# Substitutions in a nanobody against ribosomal protein eL18

The target is large ribosomal subunit protein eL18 from Thermoproteus sp. CP80.

Target sequence: MHLSKLWREKSTDGQAQRRGKPRPITFKYGQRRGGVPPNPTGPTNVRLRMLARFLRKAAKSNEAPIWAYVADLISAPRRRRVAVGVGKLNKLVNDGDVVVVPGKLLGGGRLQKKVTVAALAASRTAAEAVLESGGRLVPISALVRENPKGTNVKIVI

Starting nanobody, numbered sequentially rather than by an antibody scheme: QVQLQESGGGLVQAGGSLRLSCAASGRTDILETMGWFRQAPGKEREFVTAIFLELDLINYADSVKGRFTISRDNAKNTAYLQMNSLKPEDTAVYYCAGATVAAFKNPSYYDYWGQGTQVTVSS

All structures and binding outcomes here are computed predictions, not measurements.

## Variant 1

Problem: Is Glu32His + Phe52Leu + Thr100Tyr tolerated in the binder without loss of predicted affinity?

Solution: No, predicted affinity drops. In the starting binder, Phe52 in CDR2 rests against target Leu3 and Leu131, Glu32 in CDR1 grazes target Ser4, and Thr100 in CDR3 has no steady partner. The variant cannot be placed reliably. Leucine may cover the hydrophobic patch less well than a ring, but its effect is not isolated.

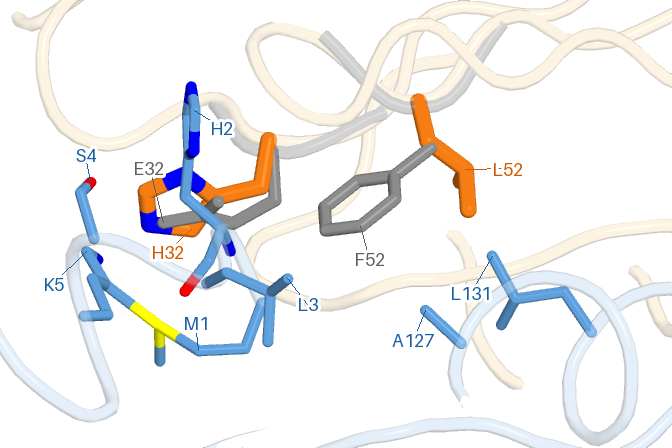
Glu32His + Phe52Leu on the earlier pose, with old side chains gray, new ones orange and target residues, including Leu3, Ser4 and Leu131, blue. In every panel, a dashed line is a polar contact in that particular model; the text goes by what most predictions agree on, which may be fewer bonds.

## Variant 2

Problem: Suppose Ala102Ile + Phe104Gln were present. Would the nanobody be a poorer binder?

Solution: Yes, it is predicted to be poorer. In the current lead's CDR3, Ala102 fits against target Leu131 and Leu137, sharing a backbone hydrogen bond with the latter, while Phe104 covers target Leu131 and Glu132. No dependable complex emerges. Branched isoleucine could crowd its site, and polar glutamine could suit the target's leucine poorly.

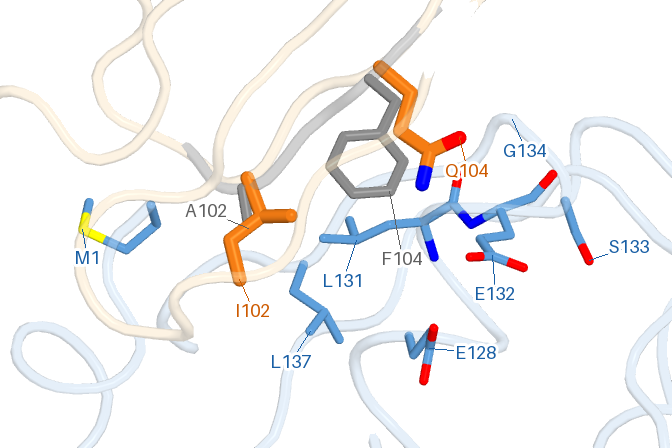
Ala102Ile + Phe104Gln on the earlier pose, beside target Leu131, Glu132 and Leu137.

## Variant 3

Problem: Does Tyr109Trp weaken binding?

Solution: Yes, in the model it does. The binder's Tyr109, in CDR3, lies against target Arg136, whose flat guanidinium group pairs well with aromatic rings. Tryptophan is also aromatic, yet placement becomes uncertain, so contacts do not explain the loss.

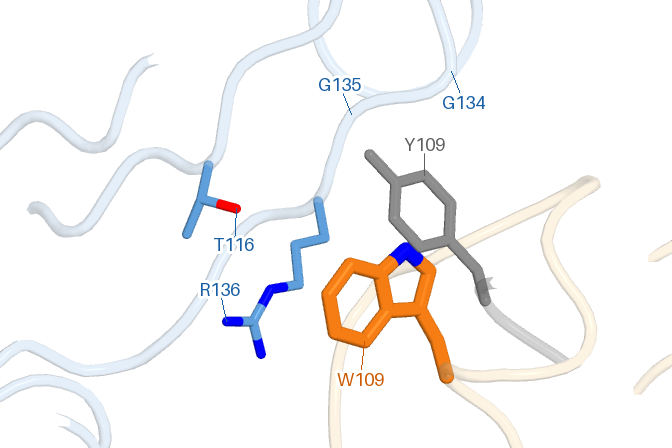
Tyr109Trp near target Gly135 and Arg136.

## Variant 4

Problem: Can you tell whether Glu32Ala compromises binding?

Solution: Yes, predicted binding is compromised. The binder's Glu32 only brushes target Ser4, yet trimming it to an uncharged methyl group leaves no convincing pose. So faint a contact hardly accounts for the result.

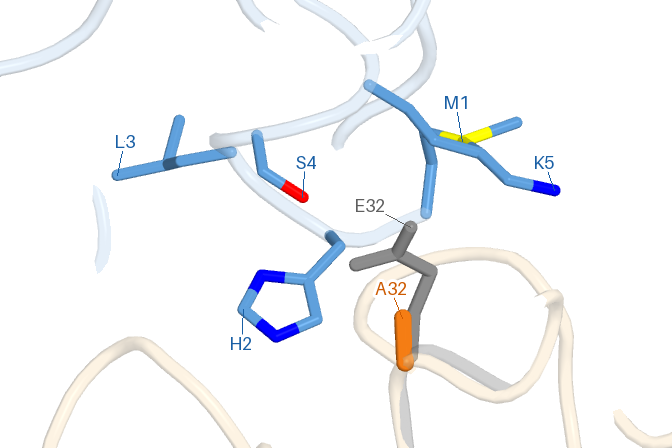
Glu32Ala on the earlier pose, near target Ser4 and Lys5.

## Variant 5

Problem: Is binding better after Ile58Leu + Phe104Pro, or not?

Solution: It is not; the prediction is worse. The binder's Ile58, in CDR2, scarcely reaches target Glu132, whereas its Phe104 covers that residue and target Leu131. The variant's position is unresolved. Proline removes the aromatic surface and constrains the backbone, making it the likelier cause.

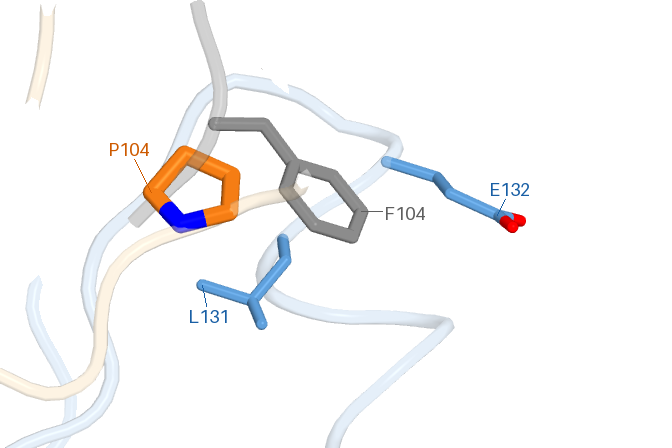
Phe104Pro beside target Leu131 and Glu132.

## Variant 6

Problem: Is Ile30Ser + Leu55Phe tolerated without loss of affinity?

Solution: Yes, and predicted affinity even improves, so this becomes the current lead. In CDR2, Phe55 keeps leucine's packing and backbone hydrogen bond with target Arg124 and also reaches target Ser123 and Ala127. The broader ring plausibly covers the start of this helix better. Binder position 30 has no steady contact before or after, though an indirect contribution remains possible.

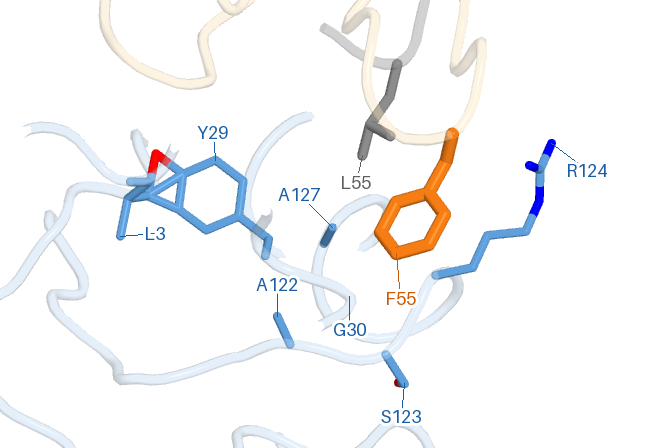
Leu55Phe beside target Ser123, Arg124 and Ala127.

## Variant 7

Problem: Suppose Phe52Tyr were present. Would that make a poorer binder?

Solution: No, a better one by prediction, and it becomes the current lead. The binder's Phe52 touches only target Leu131 at this stage, while Tyr52 also meets target Ala127 in a shifted pose. Keeping the ring and extending it with a hydroxyl may improve the fit along the helix.

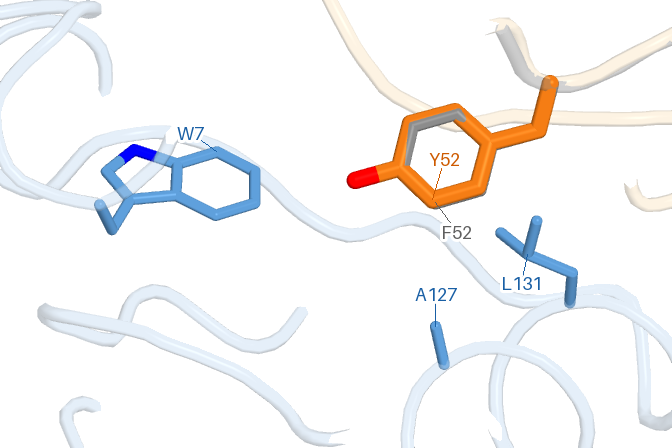
Phe52Tyr near target Ala127 and Leu131, with the old binder laid onto the new pose.

## Variant 8

Problem: Does Asp29Gln + Leu57Lys weaken binding?

Solution: Yes, predicted binding falls sharply. In the current lead, Asp29 in CDR1 forms a salt bridge with target Lys5, and Leu57 in CDR2 nestles among target Arg124, Ala127 and Glu128. No trustworthy pose remains. Glutamine lacks the bridging charge, and lysine brings a positive charge near the target's arginine; either could hurt.

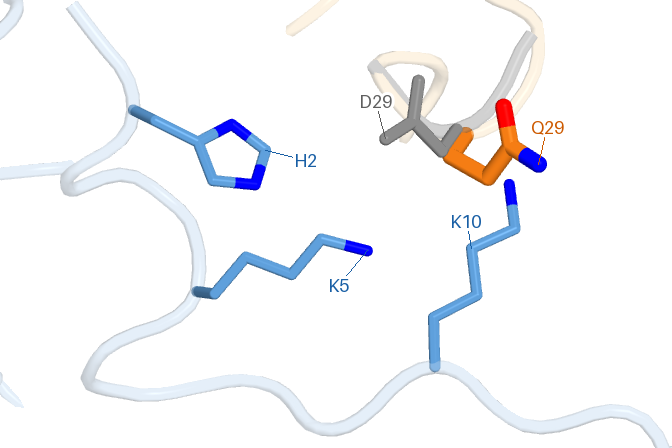
Asp29Gln on the earlier pose, near target His2 and Lys5.

## Variant 9

Problem: Would you say Ala102Gly compromises binding?

Solution: Yes, modelled binding is badly compromised. Glycine removes the binder's methyl group beside target Leu131 and Leu137, and the complex becomes uncertain. It could still form the backbone hydrogen bond, so lost packing or extra loop flexibility may be the cost in this particular sequence.

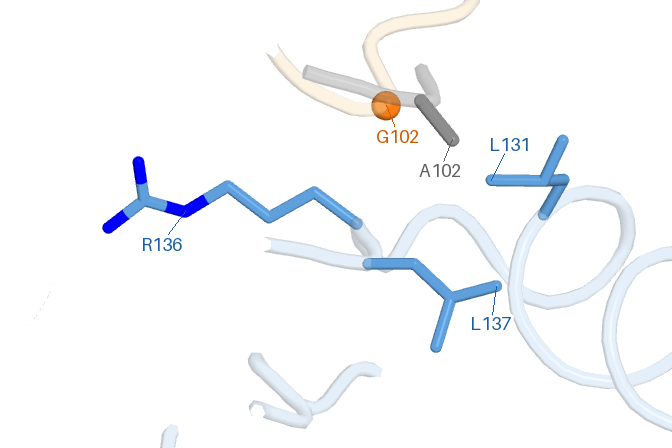
Ala102Gly on the earlier pose, beside target Leu131 and Leu137.

## Variant 10

Problem: Is binding better after Glu32Gln + Leu57Lys + Tyr109Phe, or not?

Solution: No, it is predicted to be far worse. The current lead's Glu32 forms a salt bridge with target Arg8, its Leu57 lies on the target helix, and its Tyr109 meets target Arg136. The variant has no reliable placement. Leu57Lys appears in another steep loss, suggesting that charge is unwelcome there, although it is not tested alone.

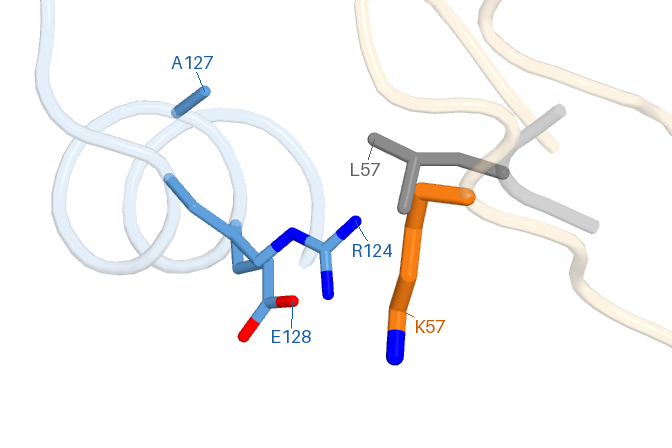
Leu57Lys beside target Arg124, Ala127 and Glu128.

## Variant 11

Problem: Is Thr100Leu + Ala102Gly tolerated without loss of affinity?

Solution: No, much of the predicted affinity is lost. The binder again gives up its methyl group against target Leu131 and Leu137, and no clear pose emerges. A larger hydrophobic side chain at binder position 100, where threonine has no lasting contact, apparently does not compensate.

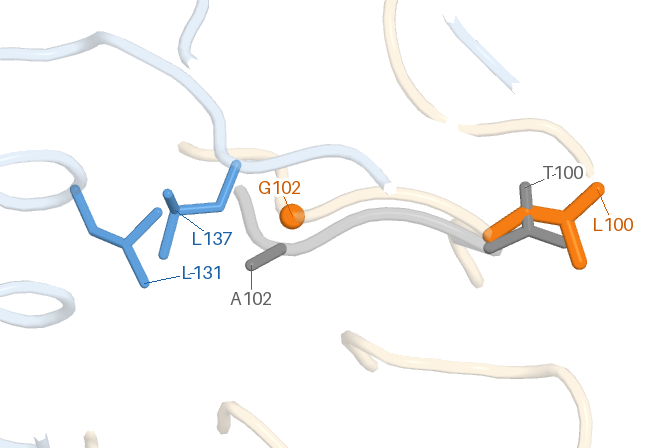
Thr100Leu + Ala102Gly on the earlier pose, near target Leu131 and Leu137.

## Variant 12

Problem: Suppose Tyr109Trp were present in the current lead. Would it become a poorer binder?

Solution: No, it is predicted to be about as good, and the current lead stays. In a shifted pose, Trp109 keeps the contact with target Arg136 and adds target Gly135, without evident benefit. The same substitution hurts the starting design, so its effect appears to depend on the surrounding sequence.

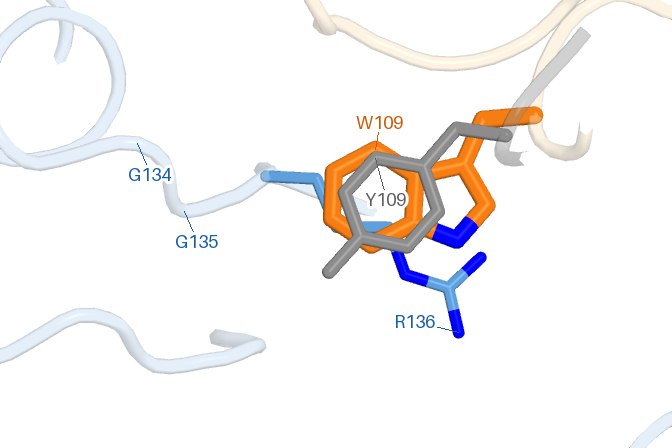
Tyr109Trp beside target Gly134, Gly135 and Arg136.

## Variant 13

Problem: Does Asp29Lys + Asp56Asn + Leu57Ile weaken binding?

Solution: Yes, greatly, according to the model. The pose shifts, and binder Lys29 merely skims target His2 and Lys5, putting like charges where a salt bridge had been. Binder Asn56 keeps a marginal contact with target Arg124, and Ile57 keeps leucine's partners. Repulsion is a plausible cause, though the CDR2 substitutions may contribute.

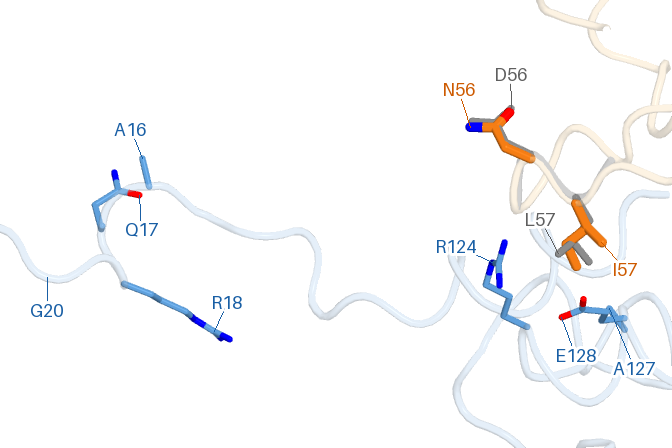
Asp56Asn + Leu57Ile near target Arg124, Ala127 and Glu128.

## Variant 14

Problem: Can you tell whether Asp29Glu + Val101Arg + Tyr109Ser compromises binding?

Solution: Yes, predicted binding is severely compromised. The binder adopts a different pose, and these positions lose their respective target partners, Lys5, Val138 and Arg136. Bulky, charged arginine probably suits the target's valine poorly, and serine offers little packing surface, but individual effects cannot be separated.

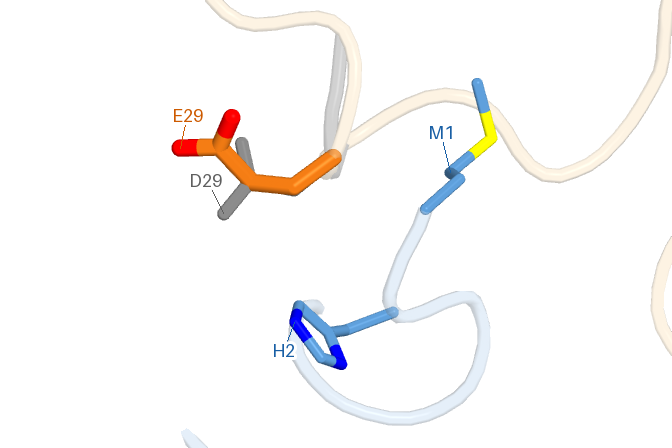
Asp29Glu near target Met1 and His2, with the old binder laid onto the new pose.

## Variant 15

Problem: Is binding better after Thr28Trp + Asp29Tyr, or not?

Solution: Not better; predicted binding is about unchanged, and the current lead stays. Binder Thr28 has no steady contact to lose, but Asp29's salt bridge to target Lys5 disappears. The pose shifts, and both new rings just graze target Lys21. That bridge therefore seems dispensable here.

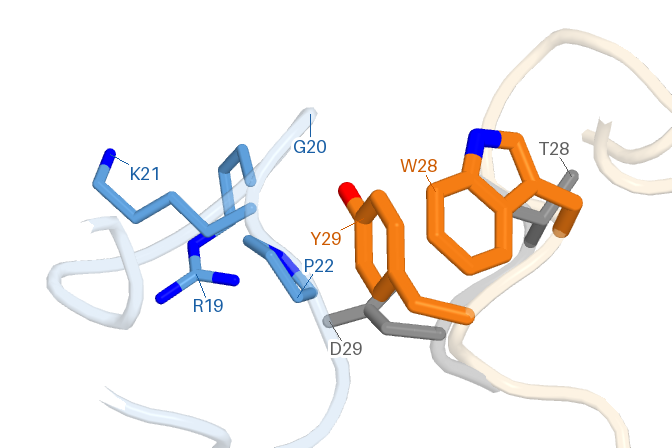
Thr28Trp + Asp29Tyr near target Lys21, with the old binder laid onto the new pose.

## Variant 16

Problem: Is Glu54Leu tolerated without loss of affinity?

Solution: No, computed affinity drops steeply. The binder's Glu54, in CDR2, lies against target Arg8 and forms a salt bridge with it. Leucine cannot pair with that charge, and the variant finds no credible pose. Since this is the only substitution, the charge pairing probably matters.

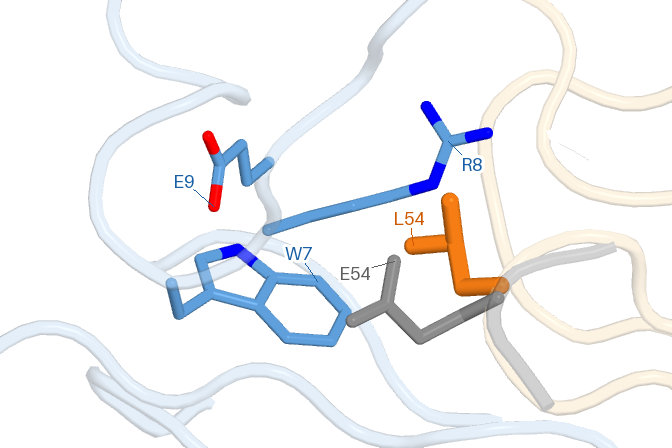
Glu54Leu on the earlier pose, beside target Trp7, Arg8 and Glu9.

## Variant 17

Problem: Suppose Tyr109His were present. Would the nanobody be a poorer binder?

Solution: Yes, a far poorer one in the prediction. The pose shifts, and binder His109 touches target Gly135 and Arg136, as tryptophan does in variant 12. Contacts alone do not explain the difference; perhaps the smaller, more polar ring partners arginine less well.

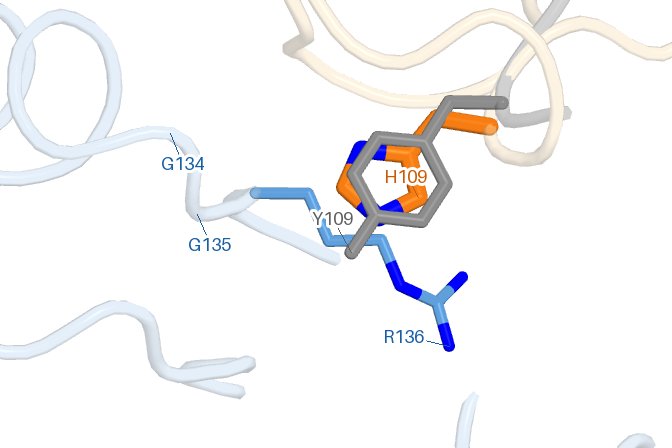
Tyr109His beside target Gly135 and Arg136.

## Variant 18

Problem: Does Glu32Ala + Asp56Gly + Ala102Gly weaken binding?

Solution: No, it greatly strengthens predicted binding, and this becomes the current lead. The pose shifts. Binder position 32 loses its salt bridge to target Arg8, and position 56 still only brushes target Arg124. Binder Gly102 gives up alanine's packing but keeps the backbone hydrogen bond to target Leu137.

These contacts do not explain the gain, and Glu32Ala and Ala102Gly each hurt when made alone. Glycine at 56 might let CDR2 settle in a way that accommodates them, but only the combination can be credited.

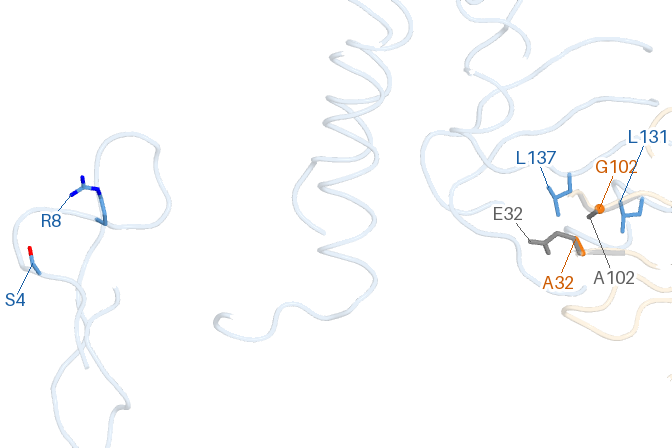
Glu32Ala + Ala102Gly with target Ser4, Arg8, Leu131 and Leu137.

## What the predictions favor

The best design is variant 18, which carries Ile30Ser + Glu32Ala + Phe52Tyr + Leu55Phe + Asp56Gly + Ala102Gly. It is predicted to bind far better than the start, with a confidently modelled interface.

Final sequence: QVQLQESGGGLVQAGGSLRLSCAASGRTDSLATMGWFRQAPGKEREFVTAIYLEFGLINYADSVKGRFTISRDNAKNTAYLQMNSLKPEDTAVYYCAGATVGAFKNPSYYDYWGQGTQVTVSS

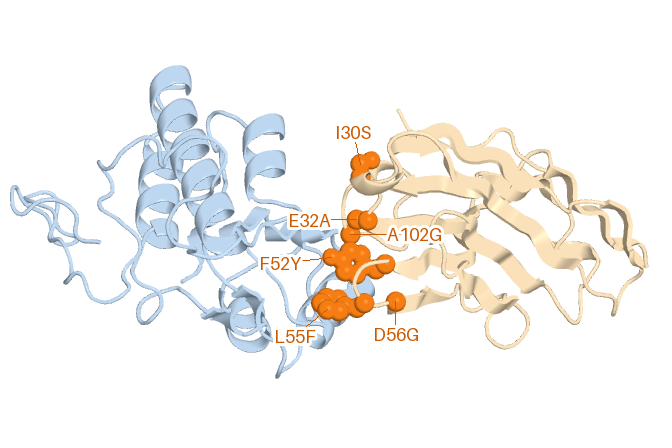
The final complex, with the target pale blue, the binder pale orange and side chains that differ from the start as orange spheres.

The predictions favor aromatic and hydrophobic cover for the target helix from Arg124 to Glu132. The binder supplies it with Tyr52, Phe55, Leu57 and Phe104. Its Phe55 also makes a backbone hydrogen bond with target Arg124, and its Asn59 hydrogen-bonds to target Glu132.

Along the target's strand, they favor a compact hydrophobic side chain at binder position 101 against target Val138, and a large aromatic one at 109 against target Arg136, most dependably tyrosine. Binder position 102 calls for a small residue whose backbone pairs with target Leu137, with the choice of alanine or glycine depending on the rest of the sequence. Binder Glu54 is worth keeping, although its salt bridge is not among the final design's main contacts.

The predictions disfavor leucine at binder position 54 and histidine at 109. On the weaker evidence of combined substitutions, they also disfavor positive charge at 29, 57 or 101 and loss of the aromatic rings at 52, 104 or 109.